Target, a DUF4440 domain-containing protein from Exiguobacterium: MTLENTMHQLQESMLKGDLTQVSHLLSPEFTFIDALGRSFDAETYLDHYVDPENIRWLSRTDDFSYIDHFEDTAIQYSLTEDRFEYGTTQYVGRFRVVSVYRATTEGWKWHFGQLTSLDPS

Starting antibody Fv: VH: QVQLVQSGGEVKKPGASVKVSCKASGYSLTNGPVSWVRQAPGQGLEWMGWIWAMFGQTKYAQKVQGRVSMTIDTHTSTANMELRSLRSDDTAVYYCAKEGVRRRRDGGYYSEEVWGQGTTVTVSS VL: DVVMTQSPLSLPVTLGQPASISCRSSQSLVNSGGNTYLSWFQQRPGQSPRRLIYKVSNRDSGVPDRFSGSGSGTDFTLKISRVEAEDVGVYYCMQNLNETWTFGGGTKVEIK

The predicted pose of the binder on its target:
């Protein structure tokens, strides 16, 4: 699976809330750092950020994105506008996202993500 | 029990600032936004904005944009709303409100809405 | 932005009879995914607001089934099938489609 295919499947799976497919696209050592600086592993990331019973992603658009590609590692820098539902209400958030992908024998996997707010509180 | 307990009422002069606090118990203020709504005497509800600590995001109503700041102190589980350059038409009861998604014992989630008791702010010369 | 218009402004009702409150938005409240973001709130005298209905017709936990919501697009209705004494208060519709919230002007329900 190419890096581009991994990135596309990851976004599609997150918008569908497909926990199994998102989990498959994460590396075993996956780490996510949220806007509060909290650290999540694959299981806790899925619970807090992917499970549609907790949060439902409705759309994500990239205003800007580029990739530094190395032999078995890629670093994606993007600016996003995300629309999501929490509880009964729709919200919009704007973020800087940094993602690290690693090539494995099973294809490219999402290895690290960090989310920074563009609208500081 | 999930509760939002607000700071006490205040009397202010025009041009001053006010800070209303909203302390949560039994509830995380980081997961899900905290919203602020005010109600002038004899009037309806007016949304002021929300803050979502988990995403570091805020949105303010256009009428108060530039005069309002909303923050969350995760150490004390307290949301704060500051309104600056007060005018007499800022006299109102100020409410905080939160909707949270909580985990059930069976592994699912449910949504729960909670409002603070309100804080009366009076602006008079 | 979105204007929310409620009618009537005042609704005197006889105990045990039905009541109906209308809310109209200046824009459709349906998002691209087909969900409609219209809620109803109740504020009893001297109390904080309480949500009754979300997404047009879904009752919140603990809300009696005599309350029902209906409507689509821009026109919405809250019905109380049999008004009880504790239903006295002001009722507000609210939209939250476009990251901001807008409340209607309110409908005061009283027992006559």
């Amino acid at each position: 699976m190419t890096l581009e295919n991994t990135m596309h499947q990851l976004q599609e799976s997150m918008l569908k809330g497909d926990l199994t497919q998102v989990s498959h696209l994460l590396s075993p050592e996956f780490t996510f750092i949220d806007a509060l600086g909290r650290s999540f592993d694959a299981e806790t990331y899925l619970d807090h950020y992917v499970d549609p019973e907790n949060i439902r992603w409705l759309s994500r658009t990239d205003d800007f994105s580029y990739i530094d590609h190395f032999e078995d590692t890629a670093i994606q820098y993007s600016l996003t506008e995300d629309r999501f539902e929490y509880g009964t209400t729709q919200y919009v958030g704007r973020f800087r996202v940094v993602s690290v992908y690693r090539a494995t024998t099973e294809g490219w996997k999402w290895h690290f993500g960090q989310l920074t707010s563009l609208d500081p509180s | 029990q999930v509760q939002l307990v607000q700071s006490g009422g205040e009397v202010k002069k025009p041009g001053a600032s006010v800070k209303v606090s909203c302390k949560a118990s039994g509830y995380s203020l980081t997961n899900g936004p905290v919203s602020w709504v005010r109600q002038a005497p004899g009037q309806g509800l007016e949304w002021m904005g929300w803050i979502w600590a988990m995403f570091g995001q805020t949105k303010y109503a256009q009428k108060v944009q530039g005069r309002v700041s909303m923050t969350i102190d995760t150490h004390t589980s307290t949301a704060n709303m500051e309104l600056r350059s007060l005018r007499s038409d800022d006299t109102a009861v100020y409410y905080c409100a939160k909707e949270g998604v909580r985990r059930r014992r069976d592994g699912g989630y449910y949504s729960e809405e909670v409002w603070g008791q309100g804080t009366t702010v009076t602006v008079s010369s | 932005d979105v204007v929310m218009t409620q009618s009537p402004l005042s609704l005197p009702v006889t105990l045990g009879q039905p009541a109906s409150i209308s809310c109209r938005s200046s824009q459709s409240l349906v998002n691209s995914g087909g969900n409609t973001y219209l809620s109803w709130f109740q504020q009893r005298p001297g109390q904080s607001p309480r949500r009754l209905i979300y997404k047009v017709s879904n009752r919140d936990s603990g809300v009696p089934d005599r309350f029902s919501g209906s409507g689509s697009g821009t026109d919405f209705t809250l019905k109380i099938s049999r008004v009880e004494a504790e239903d006295v208060g002001v009722y507000y519709c609210m939209q939250n489609l476009n990251e901001t919230w807008t409340f209607g002007g309110g409908t005061k329900v009283e027992i006559k």

The site centered on a pair of target strands and their connecting loop, from R83 to F95, flanked by Y49, I55 and W57 and by the C-terminal residues around S117. Below, the prefixes H: and L: mark the binder's heavy and light chains, unprefixed residues belong to the target, and numbering runs sequentially along each chain. In the starting design, CDR-H2 lay against the aromatic residues F84, Y86, Y91 and F95, while CDR-H3 and the light chain surrounded the more polar stretch from E85 to Q90. All structures were computational models, and the binding outcomes were predicted from them without measurement. Each mutant was built on, and compared with, the best design so far, called the template.

The first mutant, H:G32->S/H:W52->F/H:T58->S, had a much higher predicted affinity than the starting design and became the template. H:S32 packed against Y86, which the glycine had only grazed, and H:F52 kept the tryptophan's contacts with F84, Y86 and Y91. H:S58 drew back from S121. Elsewhere, L:W101 gained contact with T89, and H:T30 lost its hydrogen bond to R38. A smaller ring and an added serine side chain may have fitted better around Y86, but the gain could not be assigned to any one substitution.

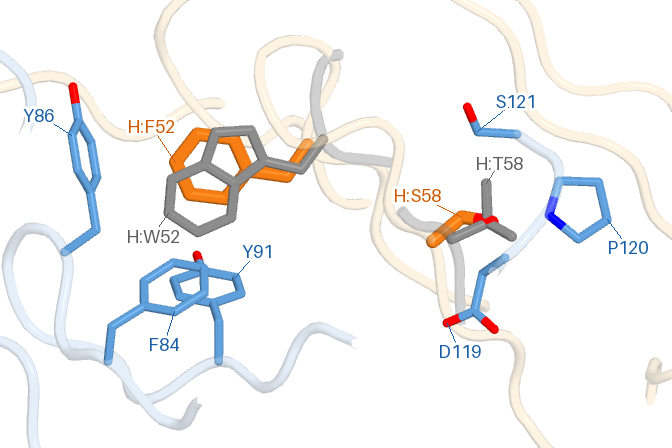
H:W52->F and H:T58->S near target F84, Y86, Y91 and S121, with old side chains in gray, new ones in orange and target residues in blue. In every panel, a dashed line is a polar contact in that particular model; a bond that most other predictions lack is treated as absent in the text.

With H:Q57->D/H:S58->K/L:Y37->I, the modelled interaction became far weaker, and the mutant was discarded. It could not be placed on the target with confidence, so its contacts were unknown. In the template, H:Q57 packed on G93, F95 and D119 and hydrogen-bonded to S117 and the R94 backbone, while L:Y37 bonded to E85 and packed on Q90. Aspartate is shorter than glutamine and isoleucine has no hydroxyl, so both sets of bonds were plausibly disrupted. H:S58 had contributed little contact.

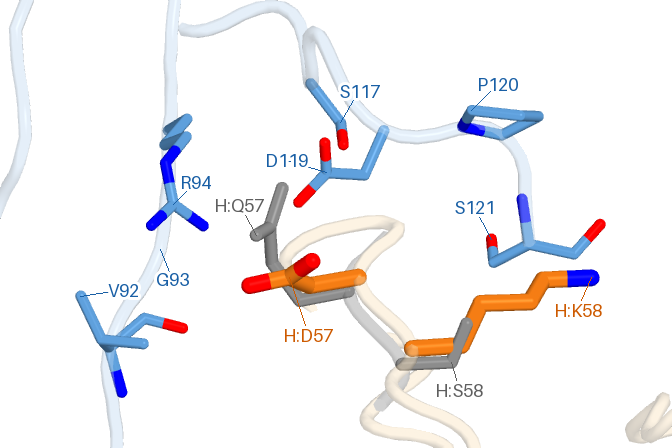
H:Q57->D and H:S58->K laid onto the template's pose, near target G93, R94, S117 and D119.

H:N31->V lowered the predicted affinity and was not kept. The backbone hydrogen bond to Y86 survived, but valine could not reproduce the asparagine's bond to R38. H:T30 took up a bond to R38, and H:R102 reached E53 and N54, apparently without making good the loss. This suggested a preference for a polar side chain beside the target arginine.

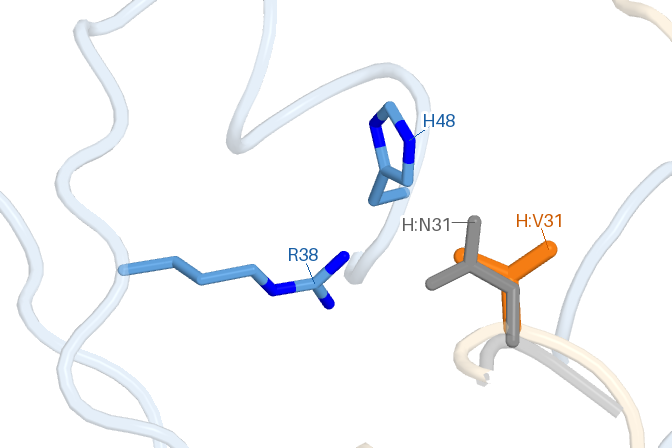
H:N31->V near target R38 and H48.

The mutant H:M54->L was expected to be a much weaker binder, leaving the template unchanged. Leucine packed on Y49 as methionine had and even added a backbone hydrogen bond to it, while H:V101 lost contact with Y86. These changes did not explain so large an effect. Possibly the flexible, unbranched methionine fitted beside Y49 in a way that branched leucine could not.

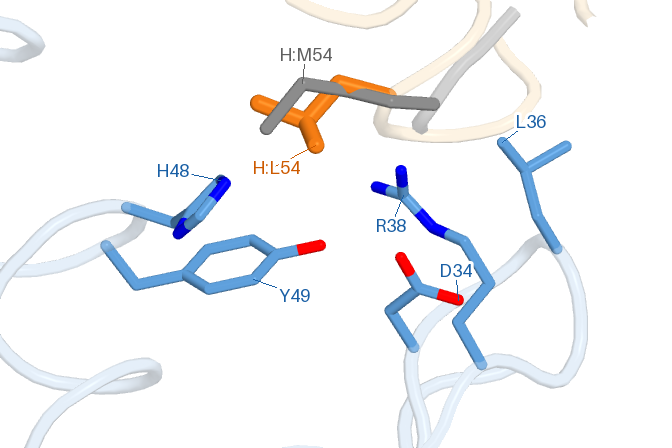
H:M54->L near target L36, H48 and Y49.

For H:A53->P, predicted affinity was essentially unchanged, and alanine was retained. Both residues only brushed L36, and the one addition was a hydrogen bond from H:Y109 to D47. The loop seemed able to accommodate proline's backbone restriction without profiting from it.

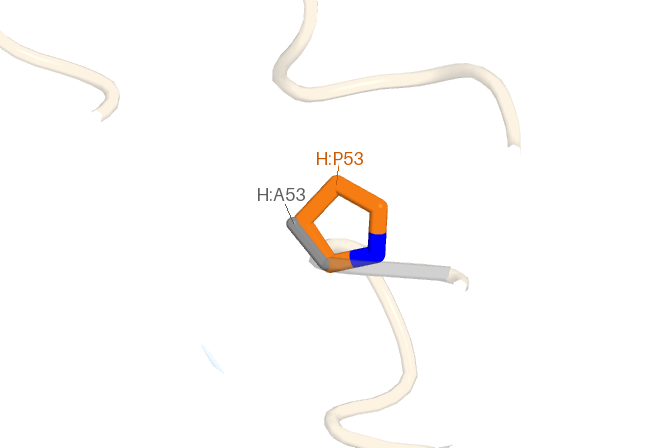
H:A53->P, with no target residue close enough to be drawn.

H:Y109->K left the modelled interaction about as strong as before and was not adopted. The tyrosine had packed on E53, whereas the lysine made no persistent contact, despite a charge complementary to that glutamate. This CDR-H3 contact therefore appeared dispensable.

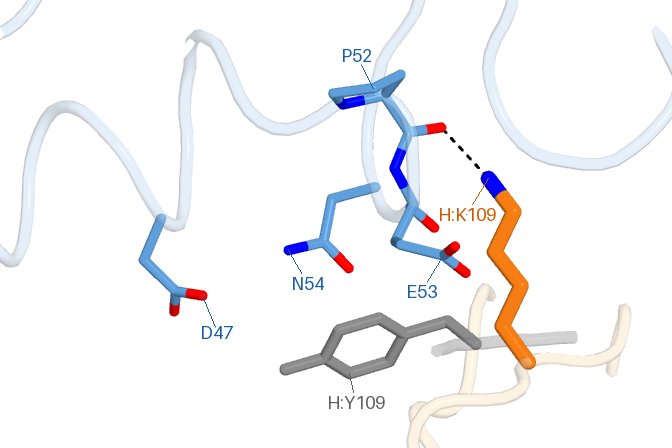
H:Y109->K near target D47, E53 and N54.

Combining H:E99->S/H:V101->Y/H:R104->Q gave a lower predicted affinity, so the template stood. H:E99 had packed on G87 and T88 and hydrogen-bonded to both the side chain and backbone of T88; the short serine lost all of this and merely grazed Y91. H:Y101 extended the valine's contact with Y86 to N54 and G87, and H:Q104 gave up a marginal contact with E53. Releasing T88 was the likeliest cause, although it was not tested alone.

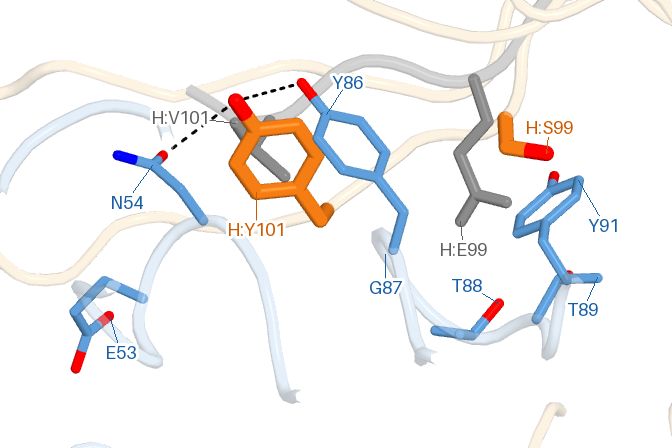
H:V101->Y and H:E99->S near target N54, Y86, G87 and T88.

With L:N96->A, the modelled interaction grew stronger, and this mutant became the new template. The asparagine had packed on T89 and hydrogen-bonded to it. Alanine gave up those contacts, but its backbone bonded to Q90. L:Y37 also gained packing on L58, while H:K59 came close to the like-charged R94. The smaller side chain may have let CDR-L3 settle better against the target strand, outweighing the lost bond.

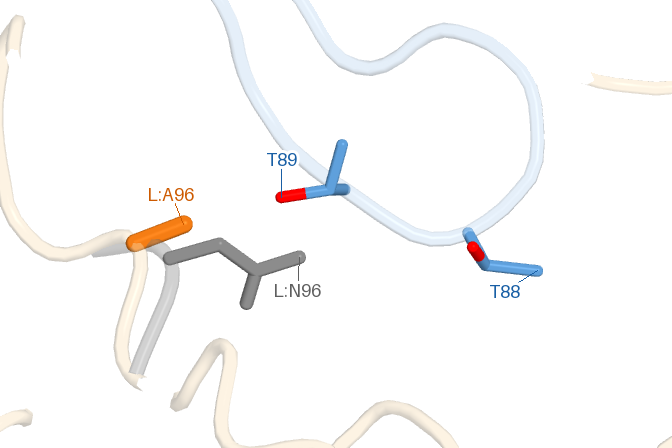
L:N96->A near target T88 and T89.

H:S32->D/H:Y110->F/L:Y54->L was expected to bind more weakly than this template and was set aside. H:D32 packed on and hydrogen-bonded to Y86, which the serine only skimmed in this template. L:L54 still packed on T88, and position H:110 had no lasting contact with either side chain. However, the light chain lost the bonds from L:A96 to Q90 and L:N98 to R83, as well as the packing of L:Y37 on L58. Those losses may have outweighed the new bond, though their source was unresolved.

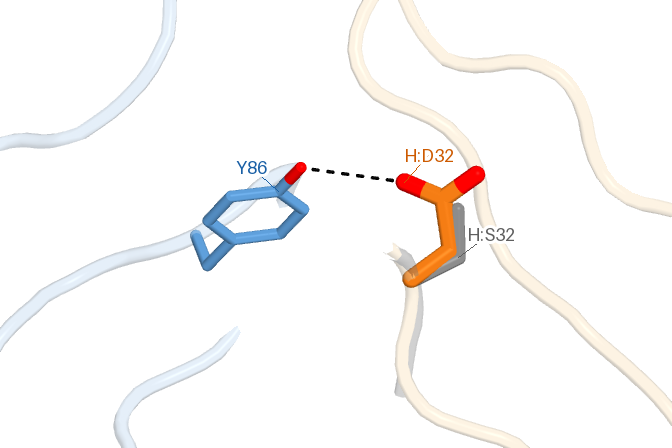
H:S32->D beside target Y86.

Predicted affinity fell sharply for H:F52->W/H:R105->Q/L:Y54->R, which was not carried forward. The restored tryptophan contacted F84, Y86 and Y91 as phenylalanine had, L:R54 remained on T88, and position H:105 stayed clear of the target. H:N31 lost its backbone bond to Y86, and L:Y37 exchanged packing on L58 for T88, while L:A96 gained contact with T89. The result was consistent with the first mutant in favoring phenylalanine at H:52, but a new positive charge at L:54 could also have been responsible.

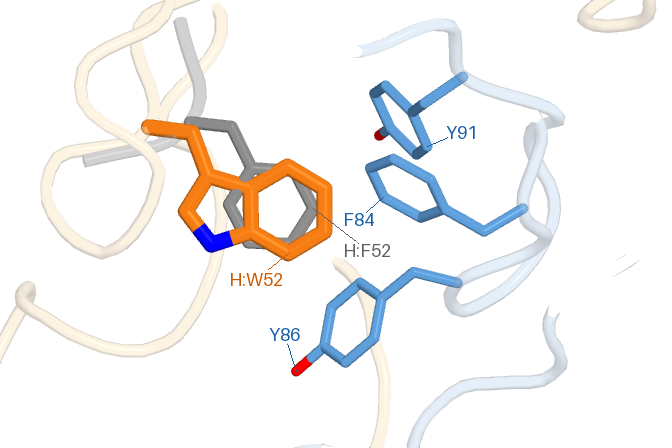
H:F52->W among target F84, Y86 and Y91.

L:E99->M made the modelled interaction much weaker and was rejected. The glutamate had packed on V92 and formed a salt bridge with R94. Methionine spread its packing across R83, Q90, Y91 and V92 but could not pair with the arginine, and L:Y37 and L:K55 lost packing on L58 and E85, respectively. Charge pairing appeared to be worth more here than additional nonpolar contact.

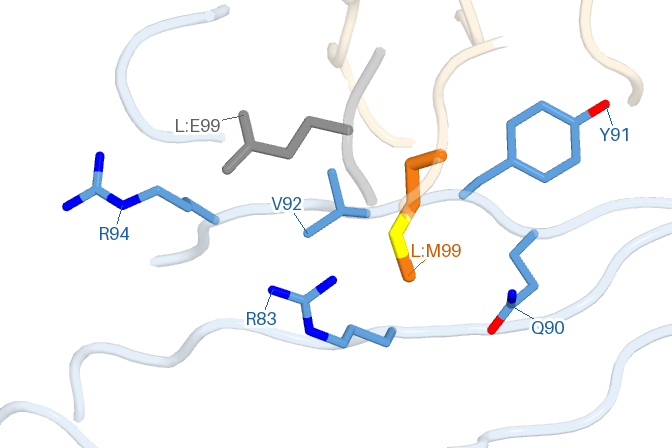
L:E99->M near target R83, Q90, Y91, V92 and R94.

H:Q57->R produced a far lower predicted affinity, and glutamine was kept. Its packing on G93 and F95 and its hydrogen bonds to S117 and the R94 backbone gave way to a bond with the V92 backbone. New contacts from H:T30 and H:A53 near L36 did not compensate. Together with the earlier aspartate mutant, this suggested that the position needed glutamine's length and its neutral amide, which can both donate and accept hydrogen bonds.

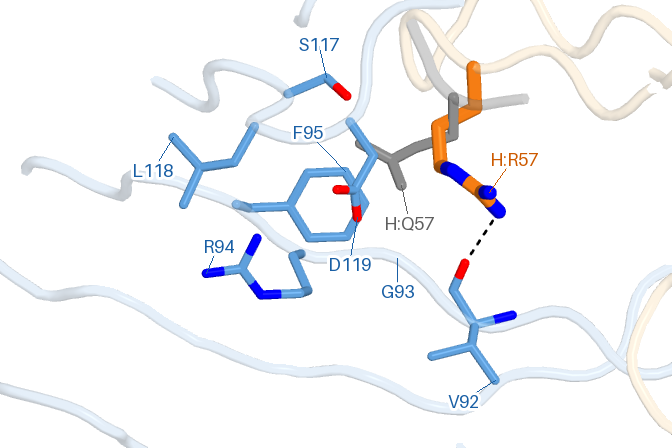
H:Q57->R near target V92, G93, R94, F95 and S117.

The mutant H:T30->N/H:R103->A/L:Y37->K was expected to be a weaker binder and did not replace the template. H:N30 packed on L36 more fully than threonine had, and H:A103 made only glancing contacts where arginine had made none. L:K37 formed a salt bridge with E85 and bonded to the T88 backbone, but lacked the tyrosine's packing on L58 and Q90. Meanwhile, L:K55 lost its own salt bridge to E85. The new lysine may thus have merely displaced an existing partner, at the cost of an aromatic surface.

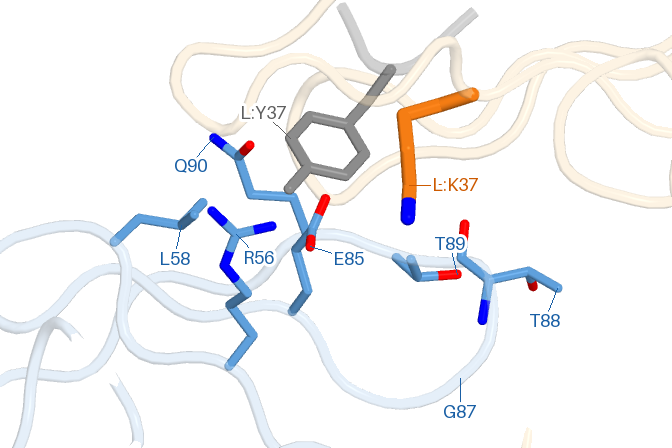
L:Y37->K near target L58, E85, T88, T89 and Q90.

With H:F52->L, predicted affinity was lower, so phenylalanine remained. Leucine kept the contact with F84 but reached neither Y86 nor Y91. Hydrophobicity alone was apparently insufficient, and a flat ring seemed necessary to span this aromatic cluster.

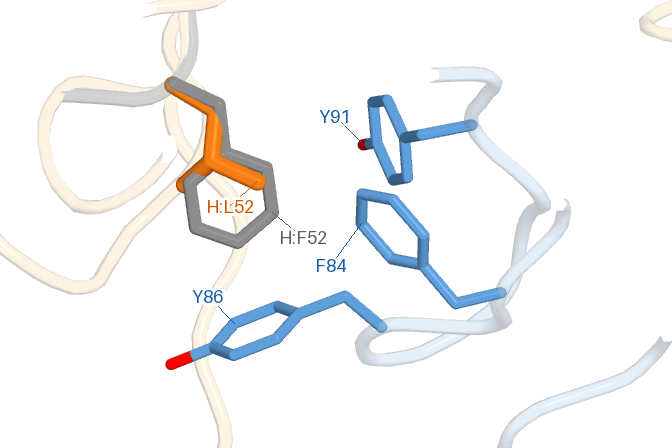
H:F52->L among target F84, Y86 and Y91.

The modelled interaction weakened greatly with H:G56->N/H:S58->N/L:N31->T, and these substitutions were dropped. H:N56 preserved the backbone bond to S117, and H:N58 packed more closely on S121, but neighboring H:Q57 lost contact with G93. L:T31 lost the asparagine's hydrogen bond to Q90. Either that loss or strain from replacing a flexible loop glycine could have contributed.

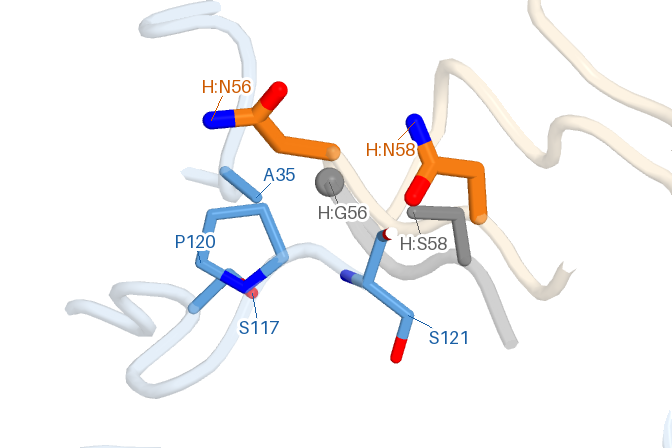
H:G56->N and H:S58->N near target A35, S117, P120 and S121.

The best design overall carried H:G32->S/H:W52->F/H:T58->S/L:N96->A. It had a confidently modelled interface and was expected to be a much stronger binder than the starting Fv.

Final sequence: VH: QVQLVQSGGEVKKPGASVKVSCKASGYSLTNSPVSWVRQAPGQGLEWMGWIFAMFGQSKYAQKVQGRVSMTIDTHTSTANMELRSLRSDDTAVYYCAKEGVRRRRDGGYYSEEVWGQGTTVTVSS VL: DVVMTQSPLSLPVTLGQPASISCRSSQSLVNSGGNTYLSWFQQRPGQSPRRLIYKVSNRDSGVPDRFSGSGSGTDFTLKISRVEAEDVGVYYCMQALNETWTFGGGTKVEIK

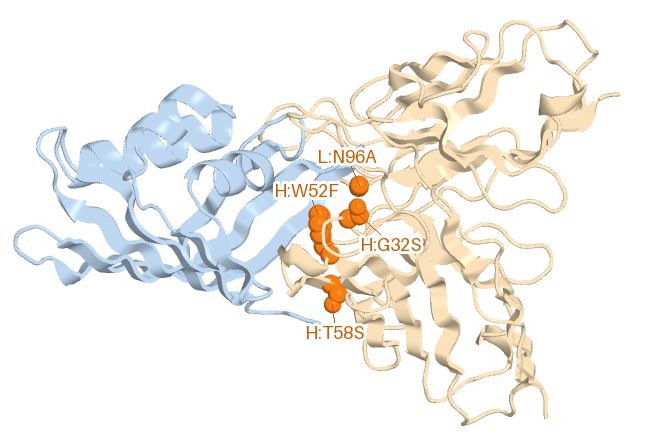
The final complex, with the target in pale blue, the binder in pale orange and side chains that differ from the start as orange spheres.

On the heavy chain, the predictions favored an aromatic ring at H:52 against F84, Y86 and Y91, with phenylalanine in the best designs. They also favored methionine at H:54 beside Y49, glutamine at H:57 bridging S117 and the R94 backbone, and asparagine at H:31 facing R38. H:F55 packed extensively from Y49 to F95 but was never varied. On the light chain, they favored an acidic side chain at L:99 opposite R94 and a small one at L:96. Evidence from combined substitutions further supported keeping H:E99 on T88, L:Y37 and L:N31 around E85 and Q90, and glycine at H:56. H:53 and H:109 tolerated the changes tried. The predictions argued against leucine at H:52 or H:54, a charge at H:57, and exchanging the polar partners of R38 and R94 for nonpolar residues, even where new contacts appeared in return.